Designing an antibody against an acidic face of a DUF6894 protein

This site poses a problem of mixed chemistry. Aspartates and glutamates crowd its helices and loops, while nonpolar side chains from a helix and neighboring strands lie among them. A binder has to cover the oily parts without leaving charged groups stripped of water and unpaired.

The target is a DUF6894 domain-containing protein from Hyphomicrobiales: MKRYYFDLYNGDGLVSDENGQLFESPEQARAEAIRILHDIARDEMPDRDLVKITLKMRDTGGTQVLEASLTLNAAWTA

The starting binder is an antibody Fv: VH: QVQLQQSRAELARPGASVKMSCKASGYGLRGGYIQWVKQRPGQALEWIGYIIAAMNLVKNNQKFKDKATLTADKSSSTAYMQLSSLTSDDSAVYYCARGKSREIYWGQGTTLTVSS VL: DIVLTQSPAILSVTPGDSVSLSCRASQSVDNKLHWYQQRSHESPRLLITYASELASGIPSRFSGNGSGTDFTLNINSVETEDFGMYFCQQTEQLPYTFGGGTKLEIK

Binder residues are marked HC (heavy chain) or LC (light chain), and unmarked residues belong to the target. Numbering runs sequentially along each chain and follows no antibody scheme. All structures here are computed models, and every outcome is a prediction drawn from them, not a measurement. Each variant is made from, and compared with, the best design so far.

What does HC Tyr33Lys do in CDR-H1?

Result: It is predicted to strengthen binding. The tyrosine hydrogen-bonds to Asn10 and rests on Val15, whereas the lysine only grazes Val15. Nearby, HC Arg98 switches its salt bridge from Asp43 to Glu44, and HC Ala54 meets Asp39. The gain may come from this rearrangement or from added positive charge near an acidic surface. The mutation is carried forward.

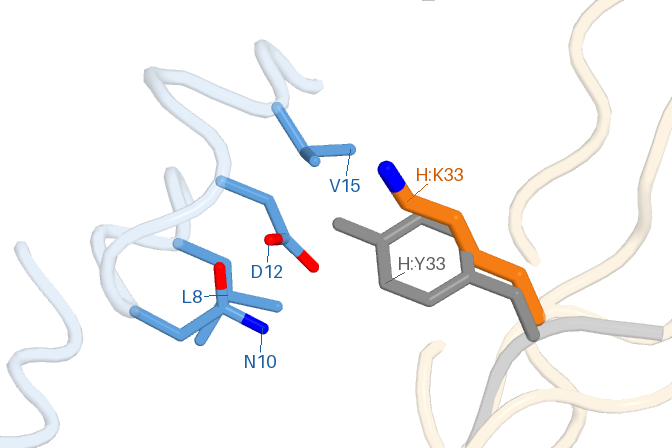
HC Tyr33Lys with Leu8, Asn10, Asp12 and Val15, showing the old side chain in gray, the new one in orange and target residues in blue. The close-ups each come from a single predicted structure, whose polar contacts are dashed; the discussion ignores those that don't recur across predictions.

How does HC Arg30Tyr, in the same loop, fare?

Result: Predicted affinity is about the same. The arginine forms a salt bridge with Asp39 but sits near the positive Arg42. Tyrosine gives up both the attraction and the repulsion, leans on Arg42 and keeps the backbone hydrogen bond to Asp43. The effects plausibly cancel, and the arginine stays.

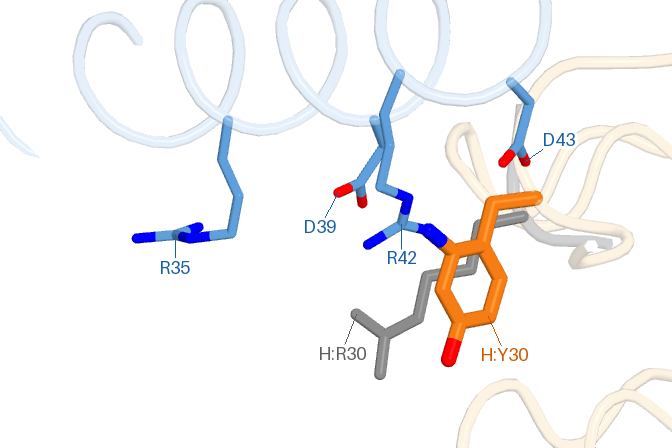
HC Arg30Tyr with Arg35, Asp39, Arg42 and Asp43.

What follows from HC Gly31Trp, one position along?

Result: The mutation is expected to reduce affinity. The glycine backbone hydrogen-bonds to Asp43. Tryptophan loses that bond and merely brushes Arg42 and Asp43, while HC Arg30 loses its hold on Asp39. The bulky ring probably keeps the loop from lying close to the helix.

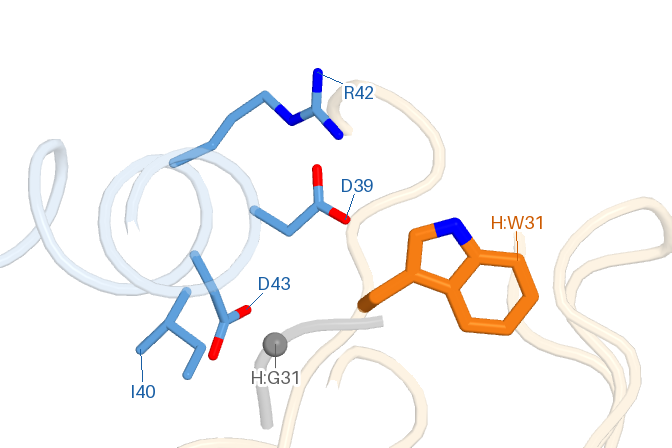
HC Gly31Trp with Asp39, Ile40, Arg42 and Asp43.

What is the effect of HC Tyr50Glu in CDR-H2?

Result: Binding is predicted to weaken sharply. The tyrosine makes only light contact with Val15, but glutamate finds no lasting partner, and HC Leu57 also leaves Val15. So small a direct contact hardly explains the loss. An unpaired negative charge facing an acidic target, or lost aromatic support for the loop, may be responsible.

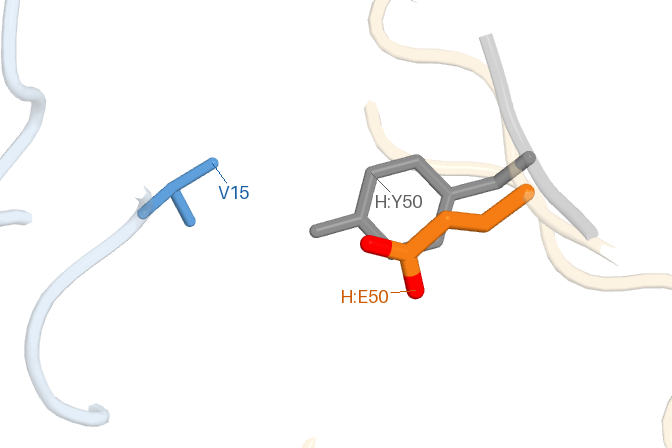
HC Tyr50Glu with Val15.

How does the design respond to HC Ala54Arg in CDR-H2?

Result: This variant is expected to have reduced affinity. Alanine sits against Asp39. Arginine forms salt bridges with Glu32 and Asp39 and lies along Ile36, but it also approaches the positive Arg35. The binder shifts, and HC Arg30 trades Asp39 for Asp43. The new ion pairs apparently fail to repay the repulsion and the altered fit.

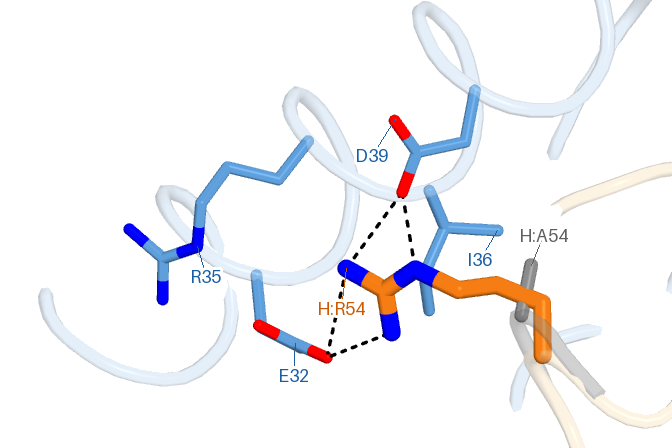
HC Ala54Arg with Glu32, Arg35, Ile36 and Asp39.

What happens with HC Arg30His in CDR-H1?

Result: Predicted binding is essentially unchanged, so the mutation is not kept. Histidine gives up the Asp39 salt bridge but still touches that residue, and it hydrogen-bonds to Arg42. Arginine, tyrosine and histidine all preserve the backbone bond to Asp43, suggesting that the main chain matters more here than the side chain.

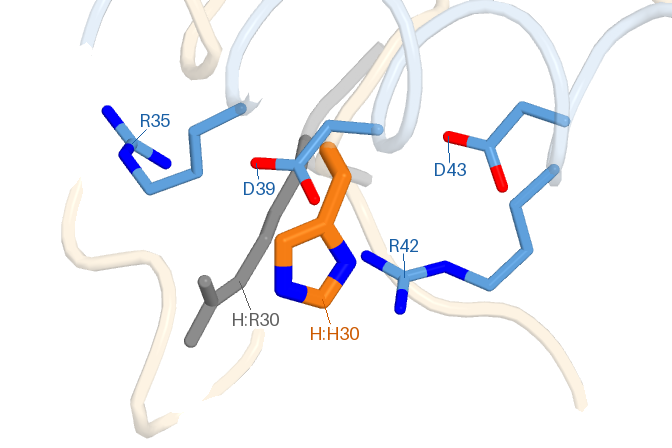
HC Arg30His with Arg35, Asp39, Arg42 and Asp43.

What does HC Met55Ser do in CDR-H2?

Result: It is predicted to weaken binding. Methionine reaches into a hydrophobic patch formed by Phe6, Leu8, Ile36 and Ile40, of which the short, polar serine touches only Ile36. The binder repositions and makes new polar contacts with Asp12, but these seem a poor substitute for buried nonpolar surface.

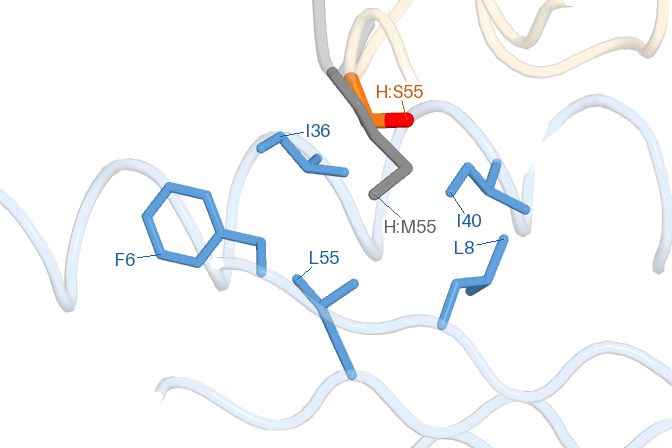
HC Met55Ser with Phe6, Leu8, Ile36, Ile40 and Leu55.

How does HC Tyr50Phe compare?

Result: Little change in affinity is expected, and the tyrosine is retained. Phenylalanine sits more firmly on Val15, and HC Lys100 gains a salt bridge with Asp47, without a net benefit. Taken with the glutamate variant, this suggests that a neutral ring suits the position and the hydroxyl is dispensable.

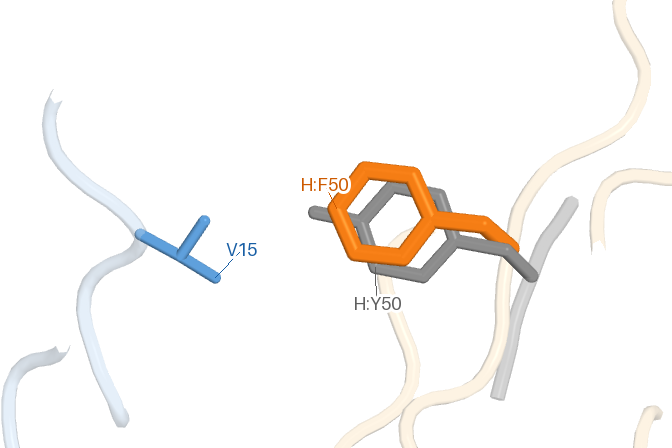
HC Tyr50Phe with Val15.

What comes of HC Ser101Asp in CDR-H3?

Result: The variant is predicted to bind about as well as the best design so far. Serine lightly touches Asp47. Aspartate forms a salt bridge with Arg48 but also comes near the negative Asp12, so attraction and repulsion may balance. The serine stays.

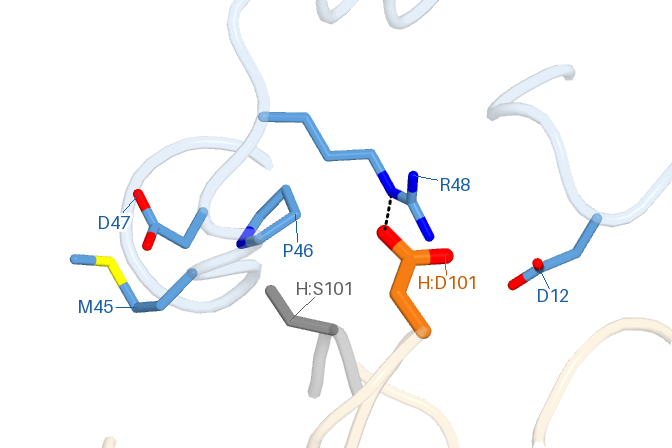
HC Ser101Asp with Asp12, Pro46, Asp47 and Arg48.

How does HC Met55Arg fare in CDR-H2?

Result: Reduced affinity is expected. Arginine keeps contact with Phe6 and Ile36, adds a salt bridge with Asp17, and hydrogen-bonds to Gln21 and the Gly20 backbone. However, it abandons Leu8 and Ile40, and as the binder moves, the backbones of HC Arg30 and HC Gly31 let go of Asp43. Polar contacts again seem unable to replace full coverage of the patch.

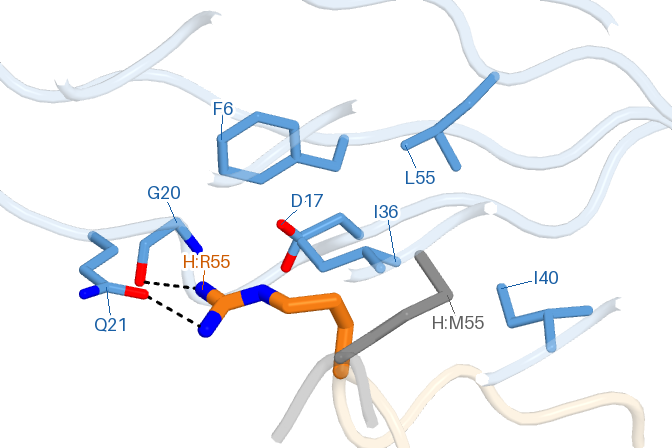
HC Met55Arg with Phe6, Asp17, Gly20, Gln21, Ile36 and Ile40.

What is the effect of HC Leu57Tyr, further along CDR-H2?

Result: The mutation is predicted to weaken binding. Leucine lies across Val15 and Asp17, whereas tyrosine keeps only Val15. HC Lys59 also loses its hydrogen bond to the Ser16 backbone, so the ring may be disturbing how its neighbor meets this target loop.

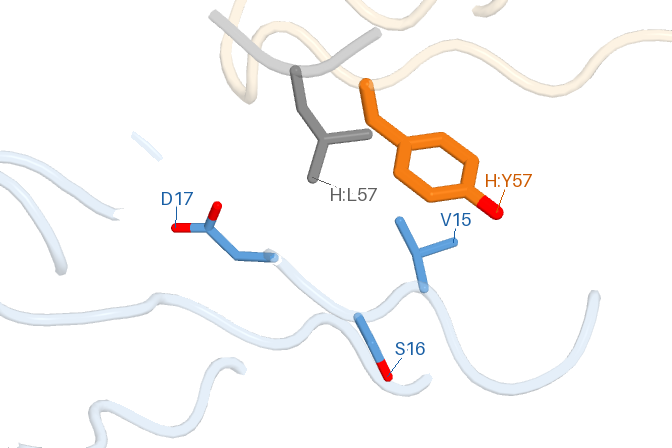
HC Leu57Tyr with Val15, Ser16 and Asp17.

And HC Leu57Val?

Result: Predicted affinity holds about level, and the leucine remains. Valine keeps Asp17 and lets go of Val15, while HC Met55 slips off Phe6. HC Lys59 keeps its backbone bond and gains a further hydrogen bond to Ser16. A smaller aliphatic side chain appears to be tolerated.

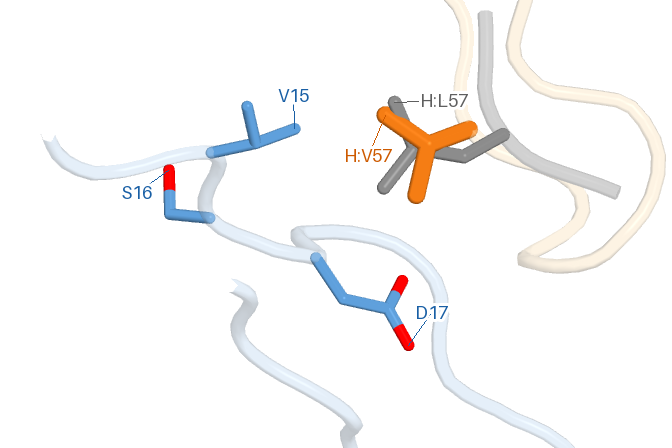
HC Leu57Val with Val15, Ser16 and Asp17.

What does HC Leu57His do at the same position?

Result: A large reduction in affinity is expected. Histidine touches Val15, Ser16 and Asp17 and hydrogen-bonds to the Ser16 backbone, while HC Lys59 loses its own bond there. Both rings tried here break that lysine contact and both aliphatic side chains preserve it, which may explain the pattern. The contacts do not show why histidine costs more than tyrosine.

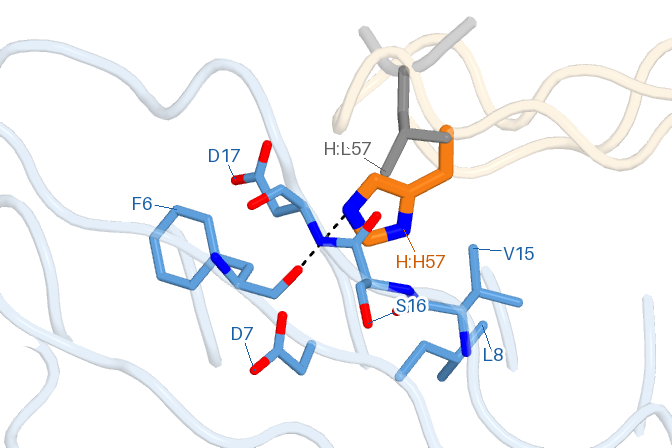
HC Leu57His with Leu8, Val15, Ser16 and Asp17.

How does the design respond to HC Lys59Tyr in CDR-H2?

Result: Binding is predicted to weaken. Lysine hydrogen-bonds to the Ser16 backbone and forms a salt bridge with Glu18, while tyrosine makes no persistent contact. A flexible side chain with a positive tip seems well matched to this acidic loop.

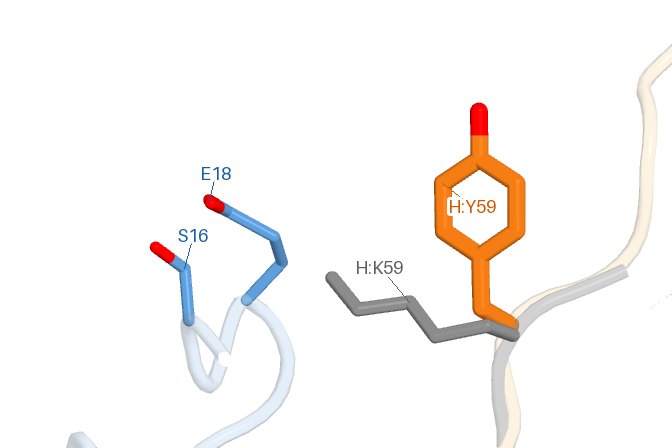
HC Lys59Tyr with Ser16 and Glu18.

What happens with HC Ile52Pro in CDR-H2?

Result: It is predicted to weaken binding severely. Isoleucine only skims Leu8 and Val15, and with proline the model finds no reliable placement for the binder, so new contacts cannot be read. Proline restricts the backbone and lacks an amide hydrogen, and it may distort the loop that carries HC Met55.

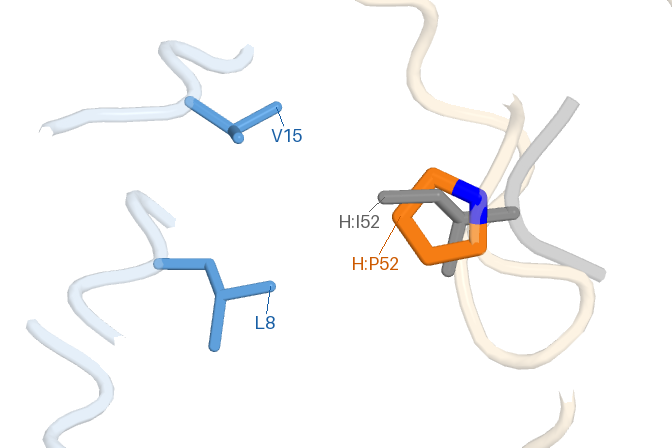
HC Ile52Pro with Leu8 and Val15.

What follows from HC Met55Ile?

Result: Affinity is expected to fall steeply. Isoleucine still touches Phe6, Leu8 and Ile36 but misses Ile40. The binder settles differently, and the HC Arg30 backbone loses Asp43. Every replacement tried here loses Ile40 and moves the binder, suggesting that methionine's unbranched reach matters along with its nonpolar character. Why isoleucine fares worse than serine or arginine is unclear from the contacts.

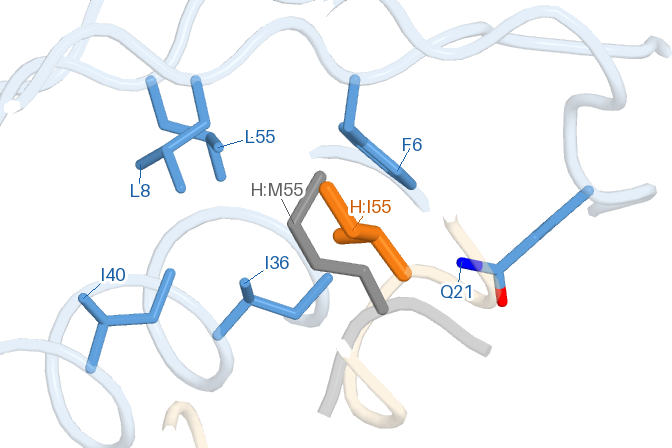
HC Met55Ile with Phe6, Leu8, Gln21, Ile36 and Ile40.

What does HC Tyr27Val do in CDR-H1?

Result: The mutation is expected to enhance affinity. Tyrosine lies against Asp43 and hydrogen-bonds to its backbone, whereas valine makes no sustained contact with the target. The contacts do not explain the gain, though a smaller side chain might let the loop settle more easily. The valine joins HC Lys33 in the best design so far.

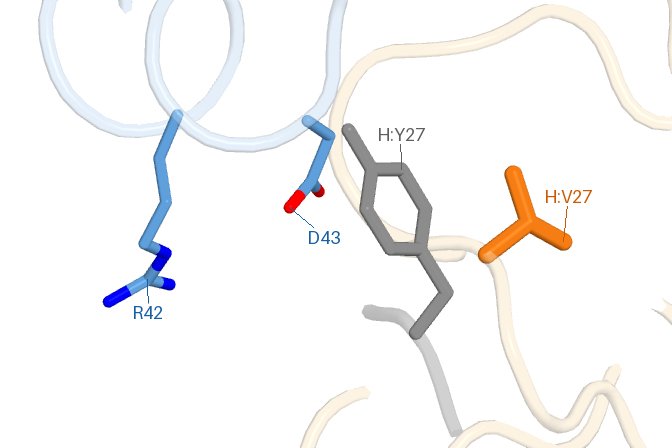
HC Tyr27Val with Arg42 and Asp43.

How does HC Leu29Phe fare in the same loop?

Result: It is predicted to strengthen binding, and it is carried forward. Leucine and phenylalanine both make only glancing contact with Asp43, so no new interaction accounts for the change. The larger side chain may support CDR-H1 from within the antibody.

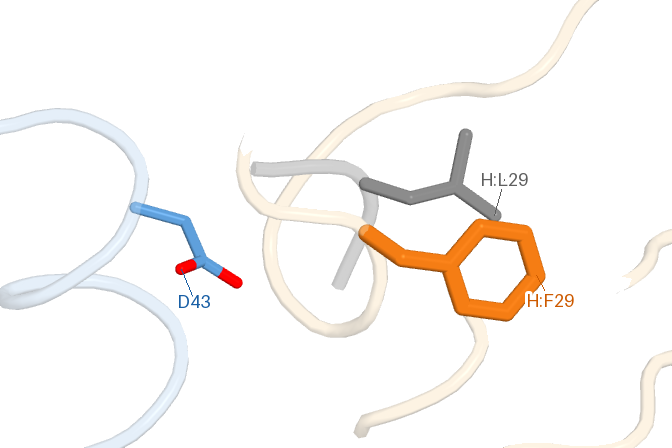
HC Leu29Phe with Arg42's neighbor Asp43.

The best design overall is HC Tyr27Val/Leu29Phe/Tyr33Lys, with the light chain unchanged. Its interface is modeled with confidence, and it is predicted to bind much more strongly than the starting antibody.

Its sequence is: VH: QVQLQQSRAELARPGASVKMSCKASGVGFRGGKIQWVKQRPGQALEWIGYIIAAMNLVKNNQKFKDKATLTADKSSSTAYMQLSSLTSDDSAVYYCARGKSREIYWGQGTTLTVSS VL: DIVLTQSPAILSVTPGDSVSLSCRASQSVDNKLHWYQQRSHESPRLLITYASELASGIPSRFSGNGSGTDFTLNINSVETEDFGMYFCQQTEQLPYTFGGGTKLEIK

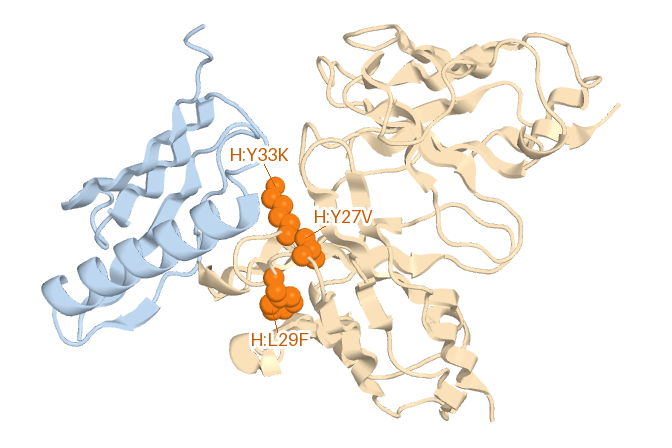
The whole final complex, with the target in pale blue, the binder in pale orange and the side chains that differ from the start as orange spheres.

For this target, the predictions favor a long, flexible, nonpolar side chain on the Phe6, Leu8, Ile36 and Ile40 patch, as HC Met55 provides. Along the Val15 to Glu18 loop, they favor an aliphatic residue at HC 57, lysine at HC 59 to reach the Ser16 backbone, and a neutral ring at HC 50. At the helix, they favor backbone hydrogen bonds to Asp43 from HC 30, which accepts varied side chains, and from glycine at HC 31. The final model also pairs HC Arg98 with Glu44, HC Lys100 with Asp47 and LC Tyr50 with Asp12, although these binder positions go untested.

The predicted gains come from valine at HC 27, phenylalanine at HC 29 and lysine at HC 33, which have little direct contact with the target and may work by shaping CDR-H1. The predictions argue against bulk at HC 31, glutamate at HC 50, proline at HC 52, arginine at HC 54, short, branched or charged replacements at HC 55, and rings at HC 57 or HC 59. Even on this acidic surface, they do not reward a new salt bridge that comes with a nearby repulsion or a displaced binder.